The binder covered a surface of ribonuclease H made of helices and neighboring loops, where asparagines, threonines and lysines lay alongside a tyrosine and two tryptophans. The binder itself was a helical miniprotein of 75 residues.

Target sequence: MQNDLFAAPAPAALSYVAYCDGACKANGKVGAAANGGWGFSLRDQTGTVVAEGHGGALGTTNNKMELSAAIETLRRVPEGARIEVFTDSKYVIQGLTEWMPGWKRKGWRTAGGDAVKNVDLWQQLDALFAKRKVKMTWVKGHNGDPGNERADALANLGAANALASA

Starting binder: ERDYRFRLRERVIDALLREMKEAFSAVRGSDEEKQPLKDVLEEFLQDEDADPLAHFRRFQAALRRLREAVRRAAQ

Folding the sequences together gives this model.
Amino acid sequence: MQNDLFAAPAPAALSYVAYCDGACKANGKVGAAANGGWGFSLRDQTGTVVAEGHGGALGTTNNKMELSAAIETLRRVPEGARIEVFTDSKYVIQGLTEWMPGWKRKGWRTAGGDAVKNVDLWQQLDALFAKRKVKMTWVKGHNGDPGNERADALANLGAANALASA
Amino acid sequence: ERDYRFRLRERVIDALLREMKEAFSAVRGSDEEKQPLKDVLEEFLQDEDADPLAHFRRFQAALRRLREAVRRAAQ
């Protein structure tokens, strides 16, 4: 046996867990001043928070903020890494698990021929999803899950900051 | 503070979505024949400003039409 006791072990596969959430202040019938935010909290395989983020927009929707949350989460994840992303958005889950193959086959159009709603955000999410090993897991929102509650708090902070900056 | 109308609407949406997905899974038909039901399900989650019961009624109407067509084809 060679006396090489200083060789580093092979690095472990990169693995992450994240919660993401979108929030949109009540869409009034006037709607023009509605604000929204997105937030995420990303942990590595040791359970250490390695990234958090938030942002906001005026004149937005909850679905746009939920998509943005997932997009911004995956942007912090190295390509090739494994990640489990928890979201309370059935819209995001259904799009990624059920609708995406049909959209891609039809050139990002619905069966009726109209462009897919939020297509620009869906295409960004798809590109990020394709370069990582992503598992999307639904969590019931506002049900005491600490990770979901943290992501929700960050989304609300993002919404508040966007409003304050306007 | 949370919007109580948002929380109530969320519960209604969850219940209606579960009902529609169960019916969609149970009904007989090819992927093409079931496409109108898929379209309503997709619109249900995408159209955040619409009354969820309106989408549900559209789904029920499409489901009735599919069941009728399947029954006639089996004759």

All structures here were predicted, and every verdict on binding was computed from them rather than measured. Each mutant was made by replacing residues in the running best binder.

## Mutant 1: K21E+D39E

K21E+D39E was predicted to bind more strongly than the starting design. Binder K21 had only grazed target Q94 and E98, whereas E21 formed a salt bridge with target K90, taking over from binder D14. E39 rested against target A111, as D39 had. Elsewhere, binder Q46 gained a hydrogen bond to the backbone of target K117, and binder R7 left target H142. The charge reversal near a lysine plausibly helped, although neither replacement was tested alone. Both were carried forward.

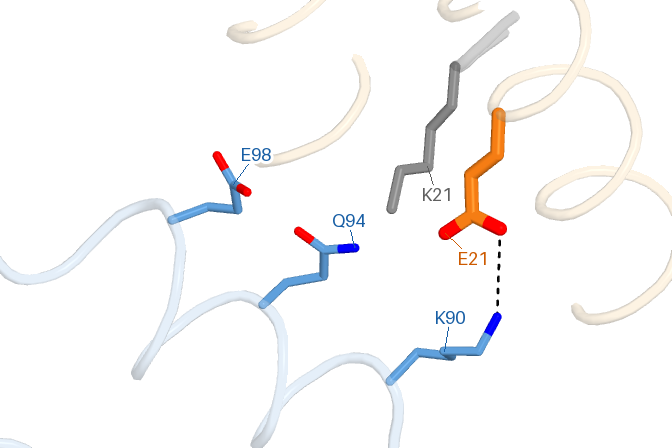
K21E is shown with target K90, Q94 and E98, the old side chain in gray, the new in orange and the target residues in blue. Each close-up shows one of several predicted models, with close polar atoms joined by dashes; the discussion ignores those that don't recur across predictions.

## Mutant 2: E42A+E48R

According to the prediction, E42A+E48R bound worse than the running best. A42 still touched target W99 but lost the glutamate's packing and hydrogen bond with target W103. In the binder's loop, E48 had hydrogen-bonded to target T61, N63 and the backbone of N62 and N63; R48 instead paired with target E66. The binder shifted, and its new contacts apparently did not repay these losses.

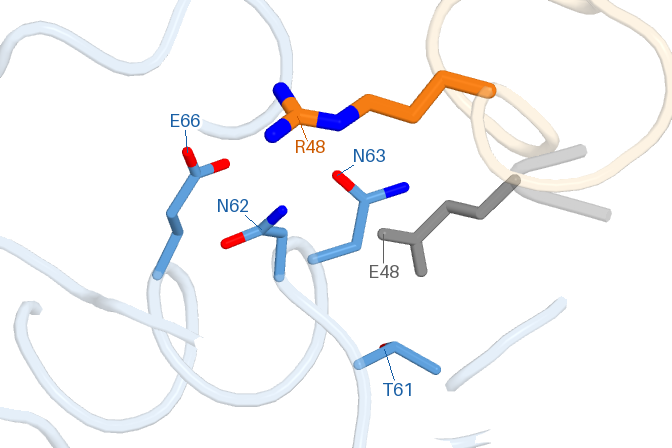
E48R is shown with target T61, N62, N63 and E66.

## Mutant 3: E48L

For E48L, predicted affinity fell sharply relative to the running best, and the binder could not be placed reliably. A leucine side chain cannot accept hydrogen bonds, so this single replacement suggested that the glutamate's bonds to target T61, N62 and N63 anchored the interface.

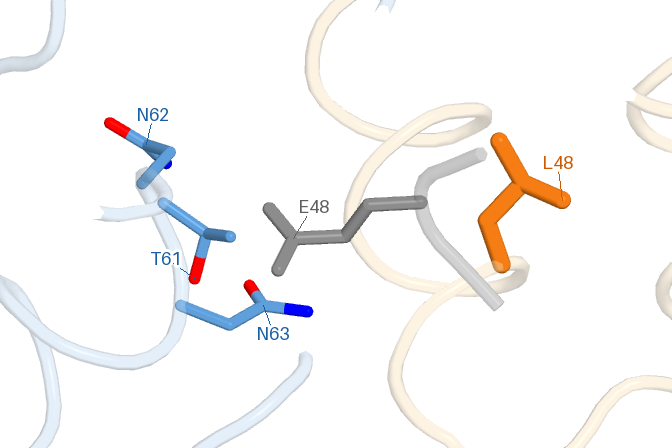
E48L is shown with target T61, N62 and N63.

## Mutant 4: L16M

Relative to the running best, L16M was expected to bind far better. Neither side chain, in the binder's first helix, made lasting contact with the target. Nearby, binder I13 settled against target K90, whose salt bridge passed from binder E21 back to D14. Methionine may have adjusted how the helix sat, but the contacts did not explain so large a gain. L16M was kept.

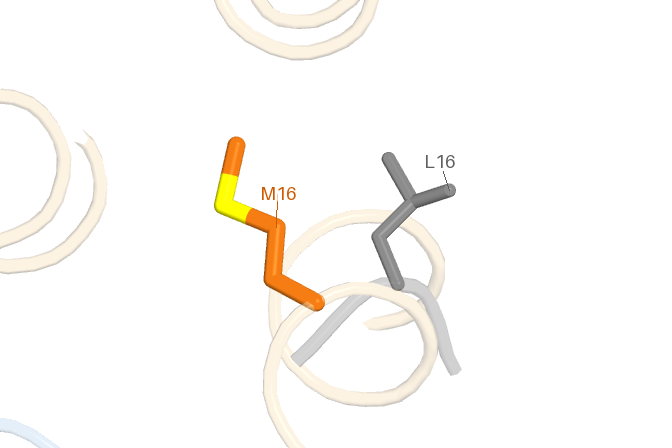
L16M is shown with the old binder laid onto the new pose and no target residue near enough to draw.

## Mutant 5: L17F+H55F

The computed call for L17F+H55F was that binding went up. In the first helix, L17 had lain against target K90, and the larger F17 reached target Q94 as well, although binder D14 lost its salt bridge. Position 55, in the third helix, had no stable target contact before or after. The ring's broader coverage at 17 was a plausible cause, but was not isolated. Both replacements joined the running best.

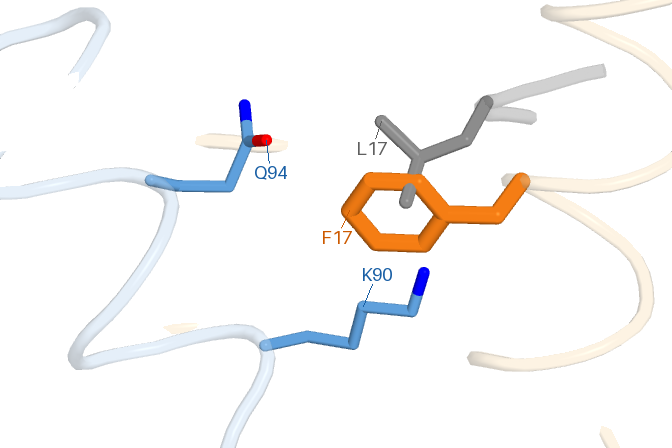
L17F is shown with target K90 and Q94.

## Mutant 6: R5E+D47T

Set against the running best, R5E+D47T was modelled as the weaker binder. Position 5 stayed clear of persistent contact, and loop residue T47 merely brushed target K117, like D47. The binder shifted, however, bringing its F6 and R7 to target H142 and drawing its L45 off target Y91. The harm therefore seemed indirect.

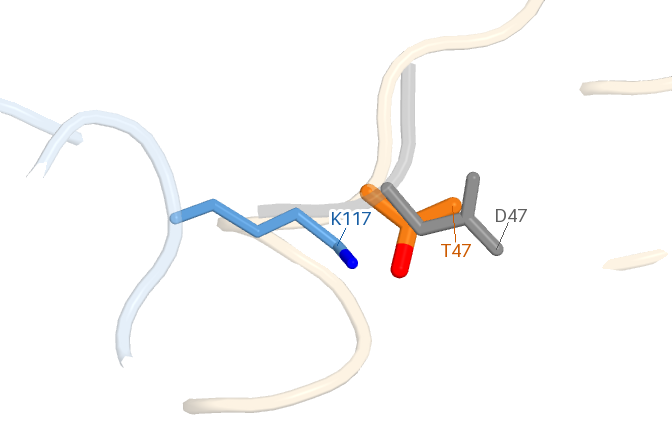
D47T is shown with target K117.

## Mutant 7: Q46I

Q46I was predicted to bind about as strongly as the running best. In the second helix, isoleucine traded the hydrogen bond to the backbone of target K117 for packing against that residue. Binder D47 gained a salt bridge to the same lysine, while binder L45 lost touch with target Y91 and Q94. Gains and losses apparently cancelled, and Q46 was retained.

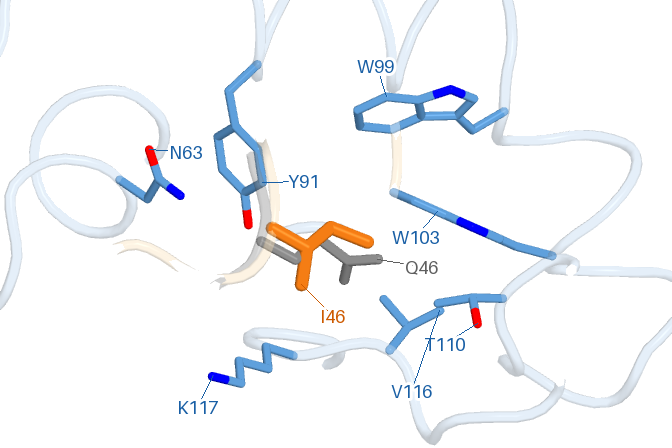
Q46I is shown among target residues including Y91, W99, W103 and K117.

## Mutant 8: R5M+F17R

According to the prediction, R5M+F17R bound far worse than the running best. Position 5 again had no settled partner on the target. R17 still lay against target K90, but gave up the contact with target Q94 and brought a positive charge beside the lysine. Repulsion was a likely contributor.

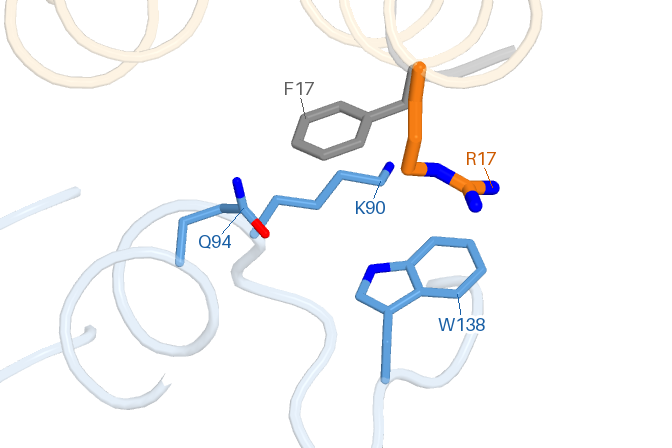
F17R is shown with target K90, Q94 and W138.

## Mutant 9: L45Q+E48Q

For L45Q+E48Q, computed affinity dropped steeply, and no dependable pose emerged. In the running best, second-helix L45 had nestled against target Y91, Q94 and W99, a largely aromatic patch that a polar amide would probably suit less well. E48Q also removed the charge facing target T61, N62 and N63. The two effects could not be separated.

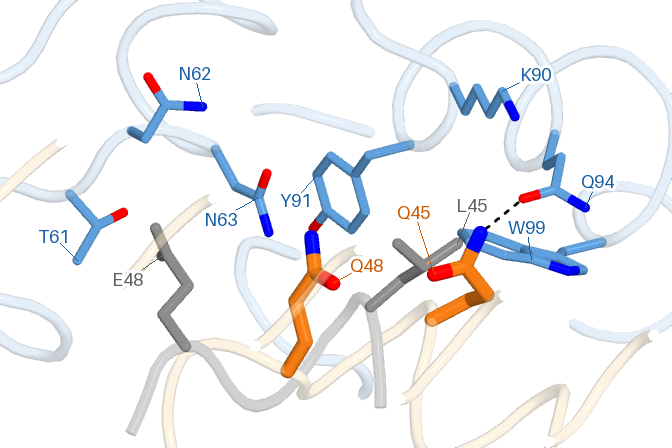
L45Q+E48Q is shown with target residues including T61, N63, Y91 and W99.

## Mutant 10: F6L+E42D

Relative to the running best, F6L+E42D was expected to bind worse. Position 6 only skimmed the target in either form. D42 hydrogen-bonded to target Q94 and W99 in place of W103, and no longer touched target T110. Binder E39, L45 and Q46 lost their respective contacts with target A111, Y91 and K117. Aspartate kept the charge but, being one carbon shorter, may have lacked the reach.

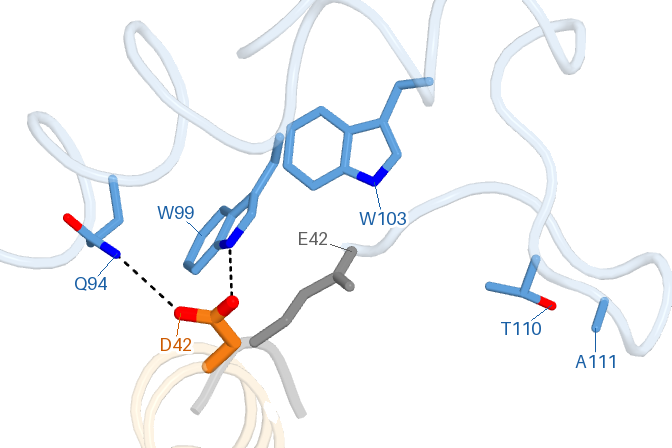
E42D is shown with target Q94, W99, W103, T110 and A111.

## Mutant 11: I13W+Q46Y

The computed call for I13W+Q46Y put binding far below the running best. I13 had leaned on target K90, and Q46 had bonded to the backbone of target K117. Two bulky rings may have crowded the interface, but the mutant's placement was too uncertain to tell.

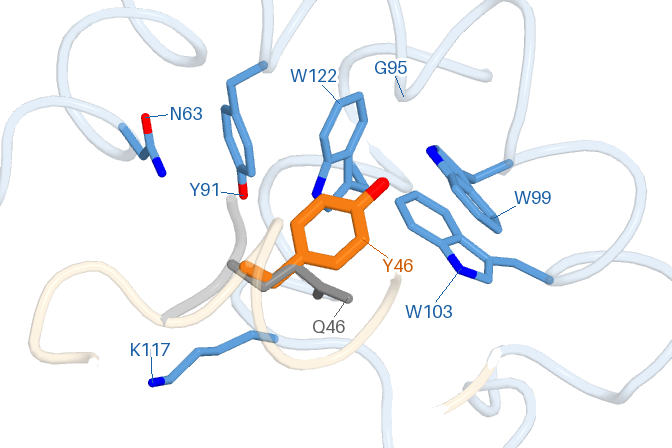
Q46Y is shown among target residues including Y91, W99, K117 and W122.

## Mutant 12: Q46M+E48H

Compared with the running best, Q46M+E48H was modelled as a much weaker binder, with no trustworthy pose. Methionine could not reproduce the glutamine's bond to target K117, though Q46I had lost that bond at no evident cost. Suspicion thus fell mainly on histidine, a poor mimic of the carboxylate facing target T61, N62 and N63.

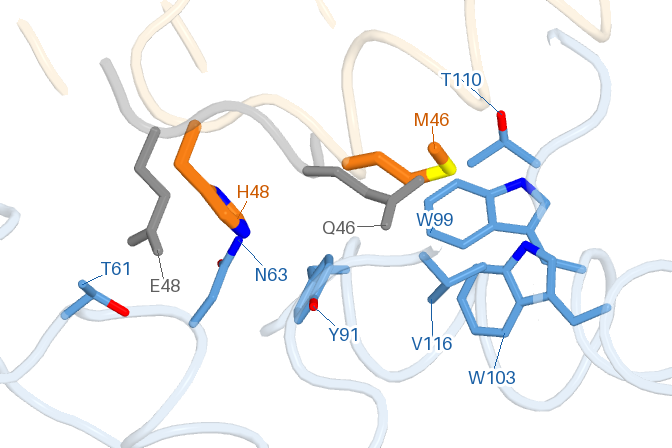
Q46M+E48H is laid onto the earlier design's pose, near target residues including T61, N63, Y91 and W99.

## Mutant 13: L41M+E48L

L41M+E48L was predicted to bind far more weakly than the running best. Position 41, in the second helix, remained at the fringe of target W99. L48 still lay against target T61 and N63, but the glutamate's hydrogen bonds were gone. Together with E48L alone, this implied that filling the space was not enough.

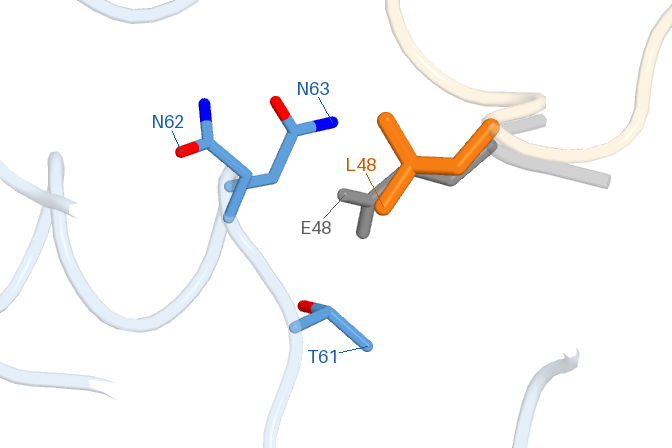
E48L is shown beside target T61, N62 and N63.

## Mutant 14: F17D+E48K

According to the prediction, F17D+E48K bound much worse than the running best, and its position on the target was unresolved. Aspartate removed the ring that had covered target K90 and Q94, while lysine reversed the charge at binder position 48. Any attraction between D17 and target K90 was apparently insufficient.

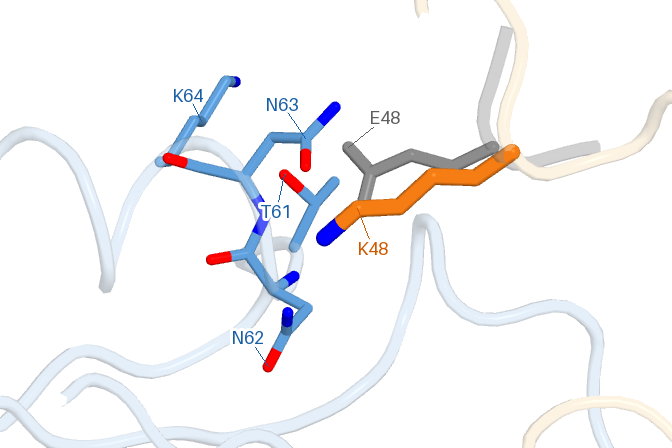
E48K is laid onto the earlier design's pose, with target T61, N62, N63 and K64.

## Mutant 15: E42K+E48T

For E42K+E48T, predicted affinity fell far below that of the running best, leaving no reliable structure to inspect. A lysine side chain could not accept the hydrogen bond from target W103, and threonine was probably too short to span target T61, N62 and N63. Either loss may have mattered.

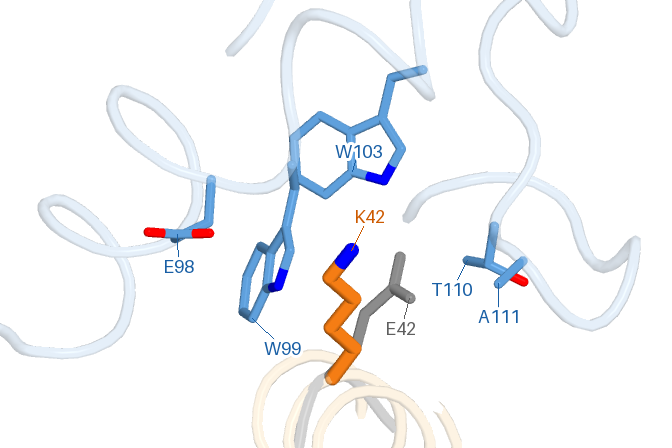
E42K is laid onto the earlier design's pose, with target E98, W99, W103, T110 and A111.

## Mutant 16: L45A

Relative to the running best, L45A was expected to bind far worse. Alanine preserved the hydrogen bond from the binder's backbone to target N63 and still touched target W99, but fell short of target Y91 and Q94. This single replacement pointed to the leucine's nonpolar bulk as a major contribution.

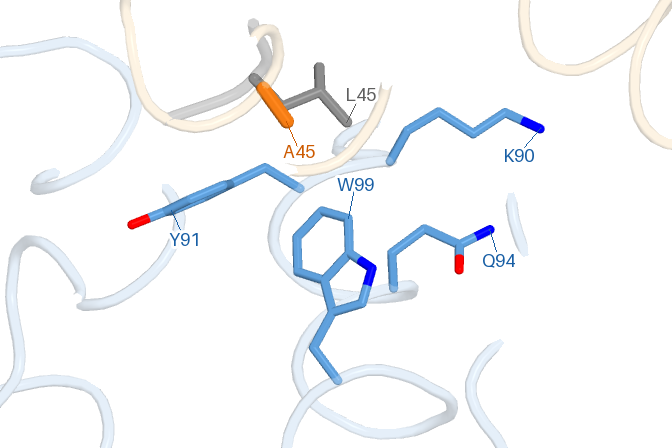
L45A is shown with target K90, Y91, Q94 and W99.

## Mutant 17: F17K

The computed call for F17K was that binding went sharply down. Where phenylalanine had covered target K90 and Q94, lysine found no stable contact, perhaps because K90 repelled it. The binder shifted: its I13 left target K90, its E39 left target A111, and its E42 lost the bond to target W103. New packing by binder Q46 and D47 did not appear to compensate.

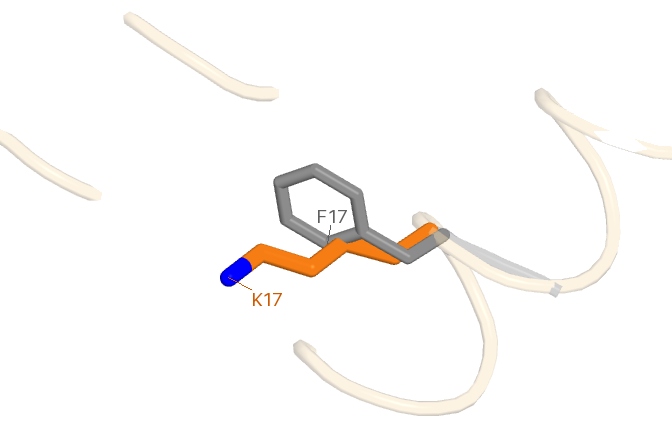
F17K is shown with the old binder laid onto the new pose and no target residue near enough to draw.

## What the target favored

The best design overall was mutant 5, carrying L16M+L17F+K21E+D39E+H55F. It was predicted to bind far better than the start, and its interface was modelled with confidence.

Final binder: ERDYRFRLRERVIDAMFREMEEAFSAVRGSDEEKQPLKEVLEEFLQDEDADPLAFFRRFQAALRRLREAVRRAAQ

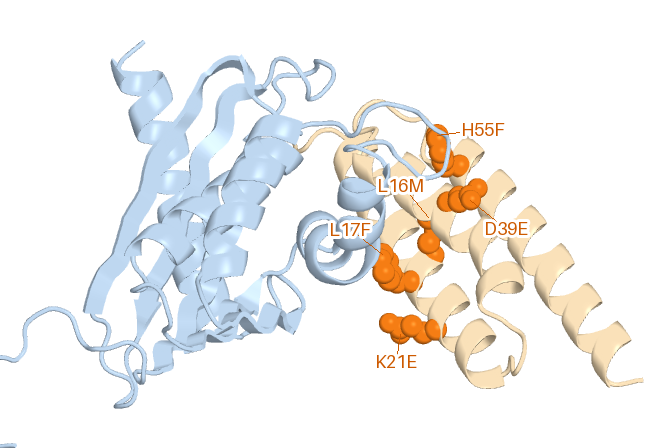
The whole final complex is shown with the target pale blue, the binder pale orange and the side chains that differ from the start as orange spheres.

The predictions favored a binder with glutamate at 48 to hydrogen-bond with target T61, N62 and N63, leucine at 45 against target Y91, Q94 and W99, and a large nonpolar residue at 17 over target K90 and Q94. Glutamate at 42, reaching target W103, also seemed preferred, though it was only changed alongside other residues. Binder I13, E39 and Q46 completed the interface, with isoleucine tolerated at 46, and methionine at 16 helped greatly without any lasting target contact.

The predictions disfavored positive charge at 17, a small side chain at 45 and every mutant that gave up E48. Aspartate at 17, glutamine at 45 and bulky rings at 13 and 46 also fared poorly, although each was seen only in a double mutant.